# Shaping a minibinder against Archease

The target is Archease from Thermodesulfobacteriota, possibly a single domain of it.

Target sequence: MNRELYRYNFDSKVPIRDIEESLLLAVLAAESLHGRSLVRLDASFCLDSHKRSCVVDAATEVGRAIARIFTGFLTREFGEEAFQVERVGDGPVIGPELKATGAA

Starting binder sequence: QSAREELLEQFERYVEERAAAAAAAIAAGDNSNYGFFKFAASLLKTKKARKRFKRRAEFFIDYLLEEREREREQ

Nothing here is measured in a laboratory: all structures and effects on binding are a model's predictions.

## The helical contact surface and its rim

Q: In round 1, what do the binder swaps Y14H, F36Y and R56M do?

A: Computed binding goes down, so the starting design remains the current lead. His14 keeps the hydrogen bond to target Glu31, and Tyr36 trades target Leu23 for Val27. Met56 still lies against target Leu25 and Phe73, but lacks arginine's salt bridge to Glu21 and hydrogen bond to Ser22. No single swap can be blamed.

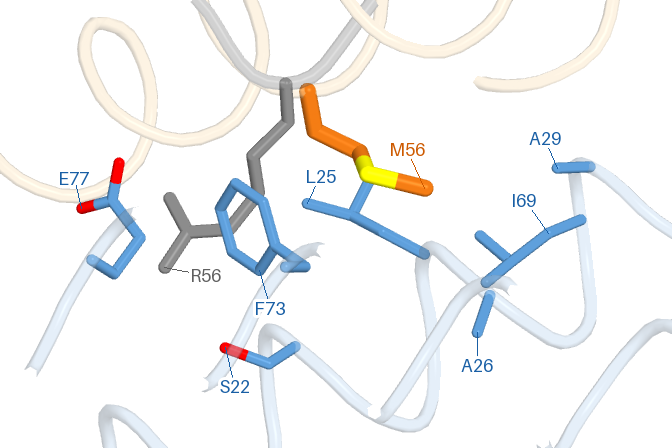
R56M near target Ser22, Leu25 and Phe73, with the old side chain gray, the new one orange and target residues blue. Here and below, any dashes link polar atoms that lie close in one sampled model; the discussion ignores those that don't recur across predictions.

Q: How does E67Y, on the binder's third helix, fare in round 2?

A: Computed binding falls sharply. Glu67 has no stable partner, whereas Tyr67 reaches target Ile69. However, the binder shifts, and its Arg18 stops packing against target Leu28 and Arg36. The new contact may come at the expense of the wider fit.

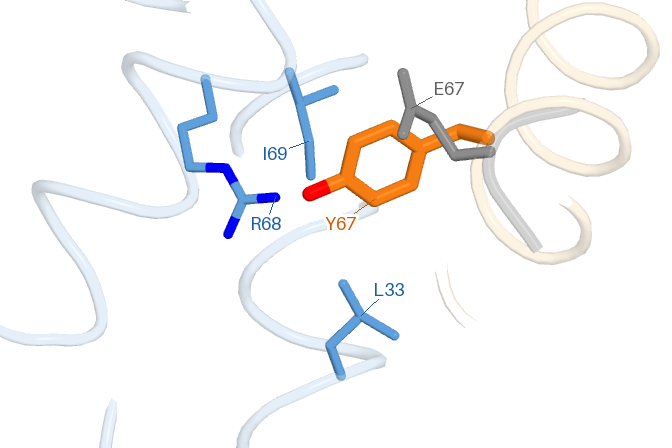
E67Y near target Leu33, Arg68 and Ile69, with the old binder overlaid on the new pose.

Q: What follows from A21E, on the binder's first helix, in round 3?

A: Computed binding goes up, and this design becomes the current lead. Ala21 makes no lasting contact, but binder Glu21 forms a salt bridge with target Arg36. That arginine also lies near binder Arg18, so the added negative charge may ease repulsion between the two.

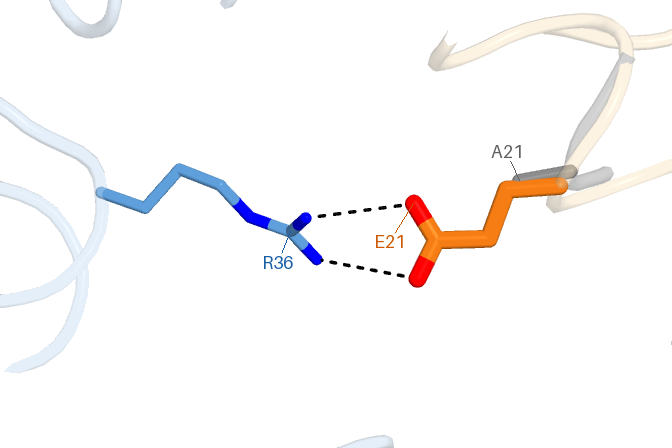
A21E beside target Arg36.

## Around the target's leucine patch

Q: Round 4 combines F36T, R56A and E67R. What happens?

A: Computed binding drops far below that of the current lead. Binder Phe36 covers target Leu23, Leu24, Val27 and Phe45, while Thr36 reaches only Phe45. Ala56 retains only target Phe73, and position 67 merely grazes the target before and after. Shrinking two well-connected side chains probably explains much of the loss.

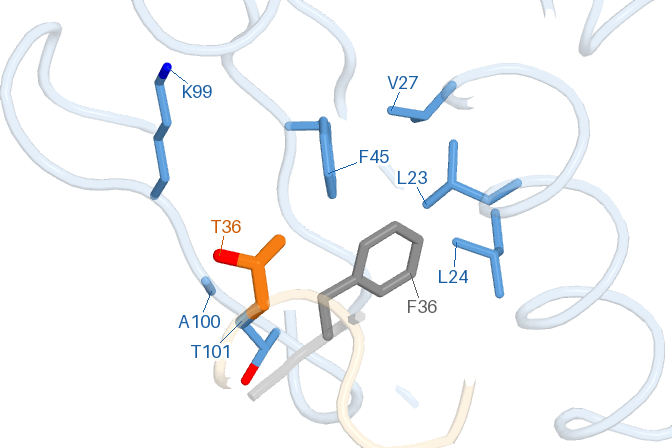
F36T with target Leu23, Leu24, Val27 and Phe45.

Q: What does one extra carbon, through V15I, do in round 5?

A: It lowers computed binding. Either side chain rests on target Leu28, so the local contacts do not explain the result. Elsewhere, binder Phe36 loses target Leu23 and Phe45 and gains Leu28, suggesting that added bulk on the first helix disturbs the second.

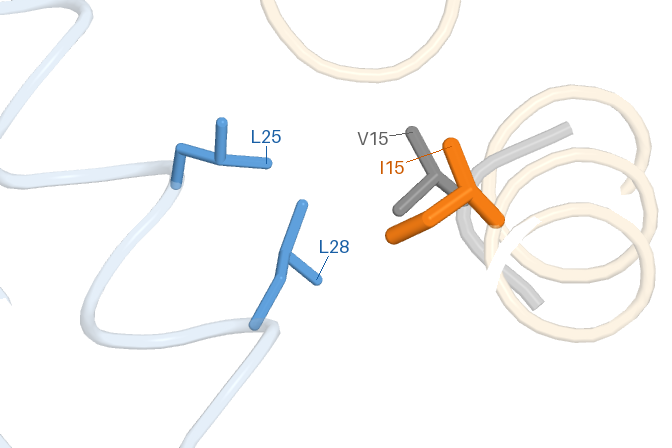
V15I beside target Leu25 and Leu28.

Q: What comes of F37K, on the binder's second helix, in round 6?

A: Computed binding goes down. Phe37 lies across target Leu24, Val27 and Leu28, while Lys37 finds no lasting partner. An aromatic ring can shield these oily side chains from water, a job that probably suits charged lysine poorly.

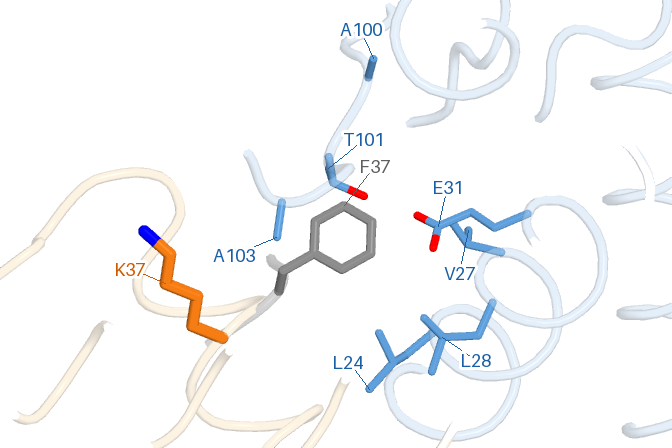
F37K near target Leu24, Val27, Leu28 and Glu31.

Q: How do R18V, Y34S and L43Q play out in round 7?

A: The result is a large fall in computed binding. Val18 keeps target Leu28 but loses the salt bridge to Glu31. Gln43 hydrogen-bonds to target Glu20 while giving up leucine's contacts with target Glu21 and Leu25. Loop position 34 has no stable contact either way. The binder shifts, perhaps because two anchors change together.

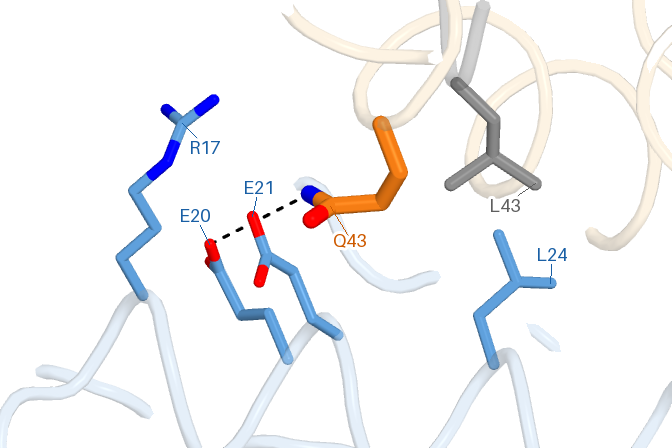
L43Q near target Glu20, Glu21 and Leu24, with the old binder superposed on the new pose.

Q: What about R18P alone, in round 8?

A: Computed binding goes down steeply. Binder Arg18 lies against target Leu28 and Arg36 and pairs with Glu31; Pro18 holds none of them, and the binder changes position. Proline also lacks the backbone hydrogen used in helical bonding, so distortion of the first helix may add to the cost.

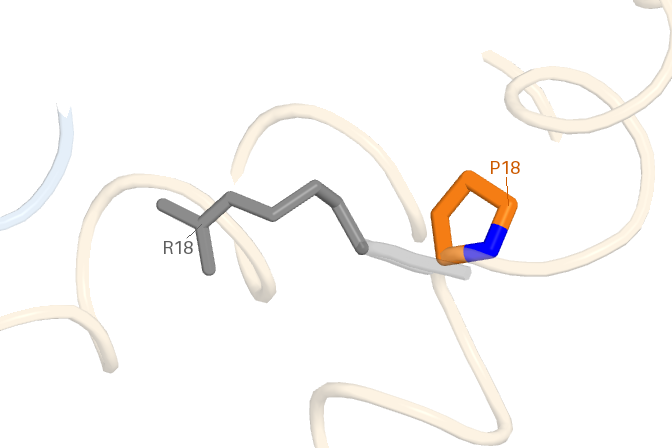
R18P with the old binder overlaid on the new pose and no target residue near enough to draw.

## The acidic edge and neighbouring aromatic contacts

Q: Round 9 tries R56M by itself. What is the effect?

A: Computed binding declines. Met56 touches target Ser22, Leu25, Phe73 and Glu77, but forms neither the salt bridge to target Glu21 nor the hydrogen bond to Ser22. Binder Arg52 gains salt bridges to target Asp18 and Glu77, apparently without making up the difference. This acidic edge seems to prefer a side chain that offers charge and hydrogen bonding as well as length.

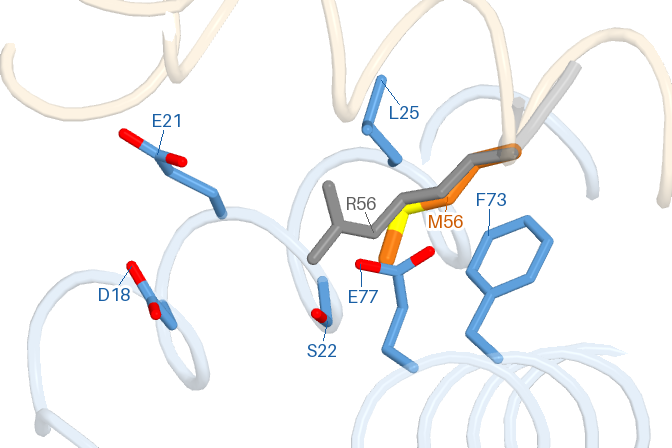
R56M among target Glu21, Ser22, Leu25, Phe73 and Glu77.

Q: Where do F11M, Y14R and R56I take the design in round 10?

A: They bring computed binding down a long way. Met11 loses the ring's contacts with target Ala29 and Ser32. Arg14 hydrogen-bonds to target Ser32 instead of Glu31, and Ile56 keeps nonpolar contacts without arginine's polar bonds. Any of the three could contribute.

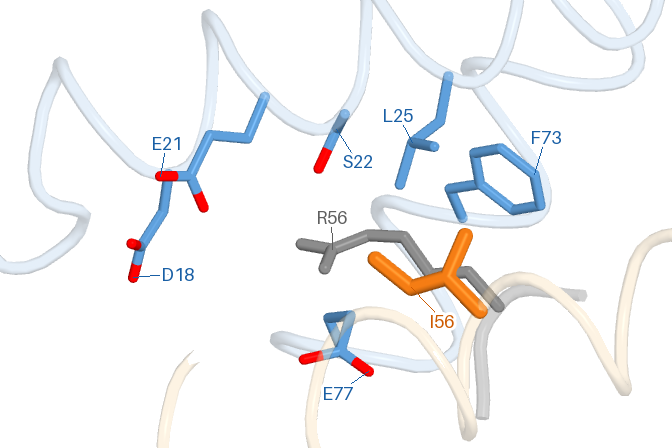
R56I near target Glu21, Leu25, Phe73 and Glu77.

Q: What do F36Y, R52F and F53I yield in round 11?

A: Computed binding is much lower. Tyr36 touches target Leu24 and Leu28, leaving Leu23, Val27 and Phe45. Ile53 preserves the contact with target Leu25. Phe52 puts a nonpolar ring against target Asp18 and Glu21, and the latter loses its salt bridges to both binder positions 52 and 56. Covering acids without pairing their charges is probably costly.

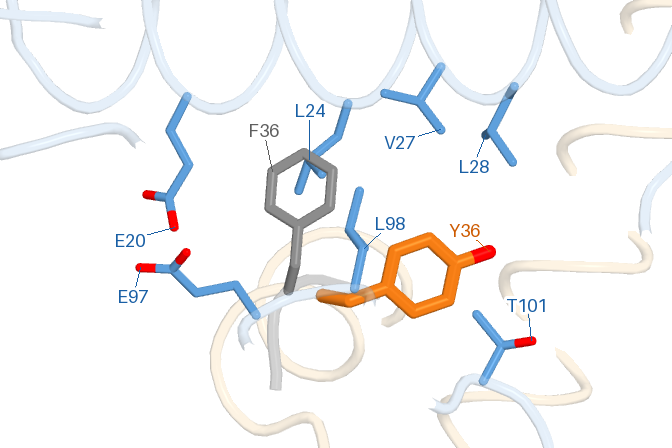
F36Y beside target Leu24, Val27 and Leu28.

Q: Round 12 brings R18L, F53Y and Y63F. How does it turn out?

A: Down goes computed binding, by a wide margin. Tyr53 adds target Leu24, and Phe63 spreads from target Ile69 onto Gly72, Phe73 and Arg76. But Leu18 cannot pair with target Glu31, and the binder shifts, losing the links from its Tyr14 to Glu31 and from its Glu21 to target Arg36. The extra packing seems unable to replace this polar network.

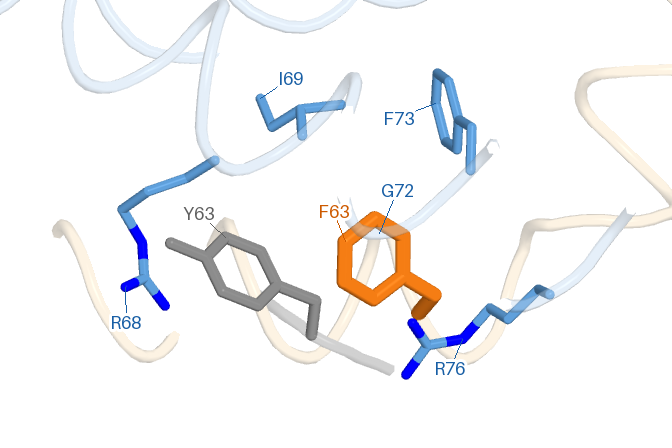
Y63F with target Ile69, Gly72, Phe73 and Arg76.

Q: What happens with E21A, F37N and R56Y in round 13?

A: Computed binding drops heavily. Binder Ala21 gives up the salt bridge to target Arg36, and Asn37 leaves the leucine patch. Tyr56 keeps a hydrogen bond to target Ser22 but has no charge to pair with target Glu21. These losses echo earlier single swaps, though their shares cannot be separated.

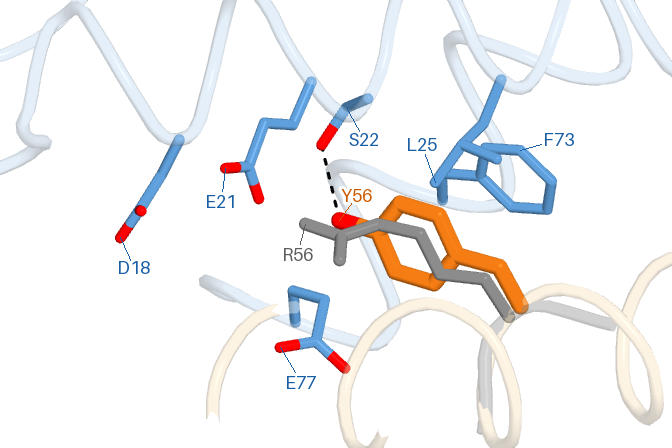
R56Y near target Glu21, Ser22, Leu25 and Phe73.

## The surfaces around target Phe73 and Ser32

Q: How does the current lead respond to F59V in round 14?

A: Its computed binding goes down. Val59 touches the same target residues as Phe59, namely Gly72, Phe73 and Arg76, but probably covers them less fully. Binder Phe36 also loses target Leu23 and Phe45, so the cause may not be purely local.

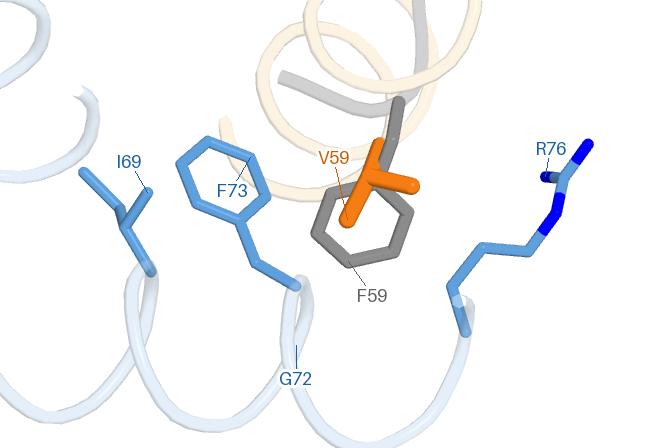
F59V beside target Gly72, Phe73 and Arg76.

Q: What is the effect of F11Y, R52K and F53Q in round 15?

A: Computed binding sinks sharply. Tyr11 retains target Ala29 and Ser32, Gln53 retains target Leu25, and Lys52 pairs with target Asp18 and Glu77 as well as Glu21. These contacts do not explain the fall. Placing polar glutamine against a leucine may matter, as may binder Phe36 again losing target Leu23 and Phe45.

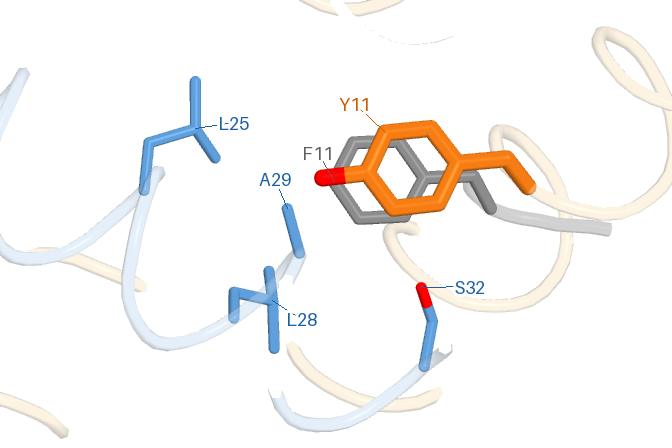
F11Y near target Leu28, Ala29 and Ser32.

Q: Round 16 combines Y14H, K47P and F59W. What results?

A: Computed binding rises, and all three swaps join A21E in the current lead. His14 keeps the hydrogen bond to target Glu31 and adds contacts with Leu28, Ser32 and Arg36, although binder Phe11 lets go of Ser32. The larger Trp59 ring adds target Ile69 to Gly72, Phe73 and Arg76. Position 47 has no stable target contact before or after. Broader packing is a plausible cause, but no swap is isolated, and Y14H also features in the decline of round 1.

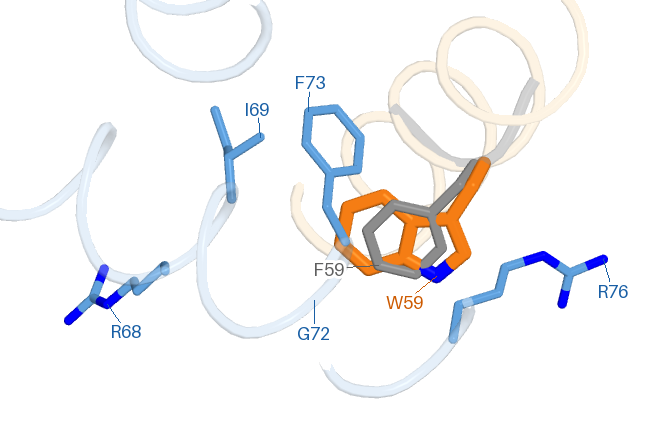
F59W with target Ile69, Gly72, Phe73 and Arg76.

Q: What do F37S, R52H and F60Q do in round 17?

A: Computed binding goes far down, and the current lead stays. Ser37 loses target Leu24 and Val27, while His52 touches target Glu21 without a salt bridge. Gln60 keeps target Phe73, gains Leu25 and hydrogen-bonds to Arg76, but leaves Ala29, Leu33 and Ile69. The binder shifts, plausibly because two aromatic anchors are gone.

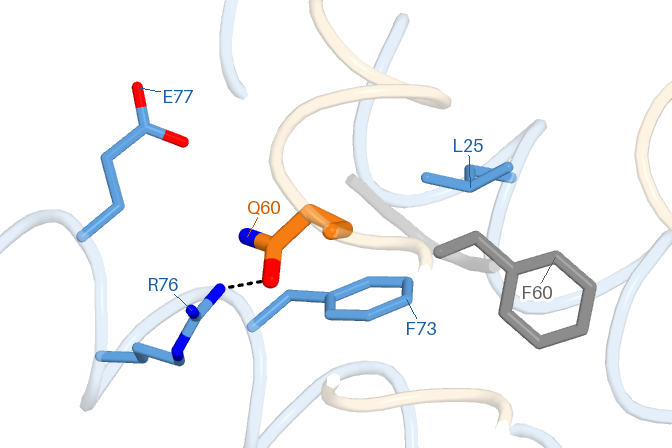
F60Q near target Leu25, Phe73 and Arg76, with the old binder superposed on the new pose.

## The whole interface

The best design overall comes from round 16. It carries Y14H, A21E, K47P and F59W, with higher computed binding than the start and a confidently predicted interface.

Final binder sequence: QSAREELLEQFERHVEERAAEAAAAIAAGDNSNYGFFKFAASLLKTPKARKRFKRRAEWFIDYLLEEREREREQ

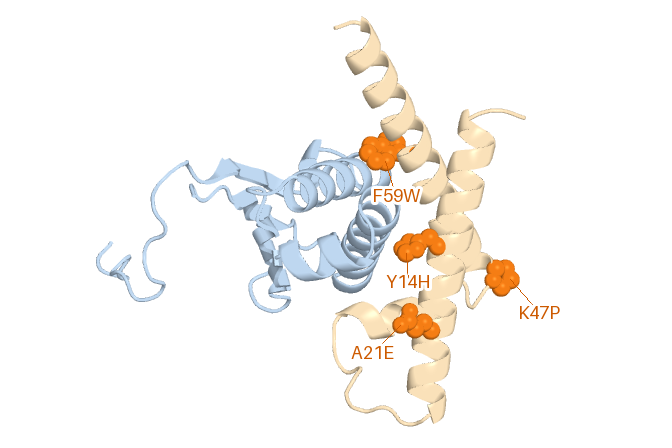
The final complex, with the target pale blue, the binder pale orange and side chains that differ from the start shown as orange spheres.

The predictions favor a broad nonpolar centre. Binder Phe36, Phe37, Leu43 and Phe53 cover the target's leucine patch, with compact Val15 against Leu28 and Phe11 against Ala29. Large rings at binder positions 59 and 60 cover target Ile69 and Phe73.

Around that centre, they favor complementary polar groups: binder Glu21 facing target Arg36, and binder Arg18 and a hydrogen-bonding ring at position 14 facing target Glu31. Binder Arg52, Arg55 and Arg56 line the acidic edge at target Glu21 and Glu77. In the final design, Arg56 keeps its hydrogen bond to target Ser22 but not its salt bridge, so its value probably goes beyond that one charge pair.

The predictions argue against small or polar replacements for the central rings, proline at 18, methionine at 56, and the added bulk of isoleucine at 15 or tyrosine at 67. New contacts appear to raise computed binding only when the existing anchors and overall pose survive.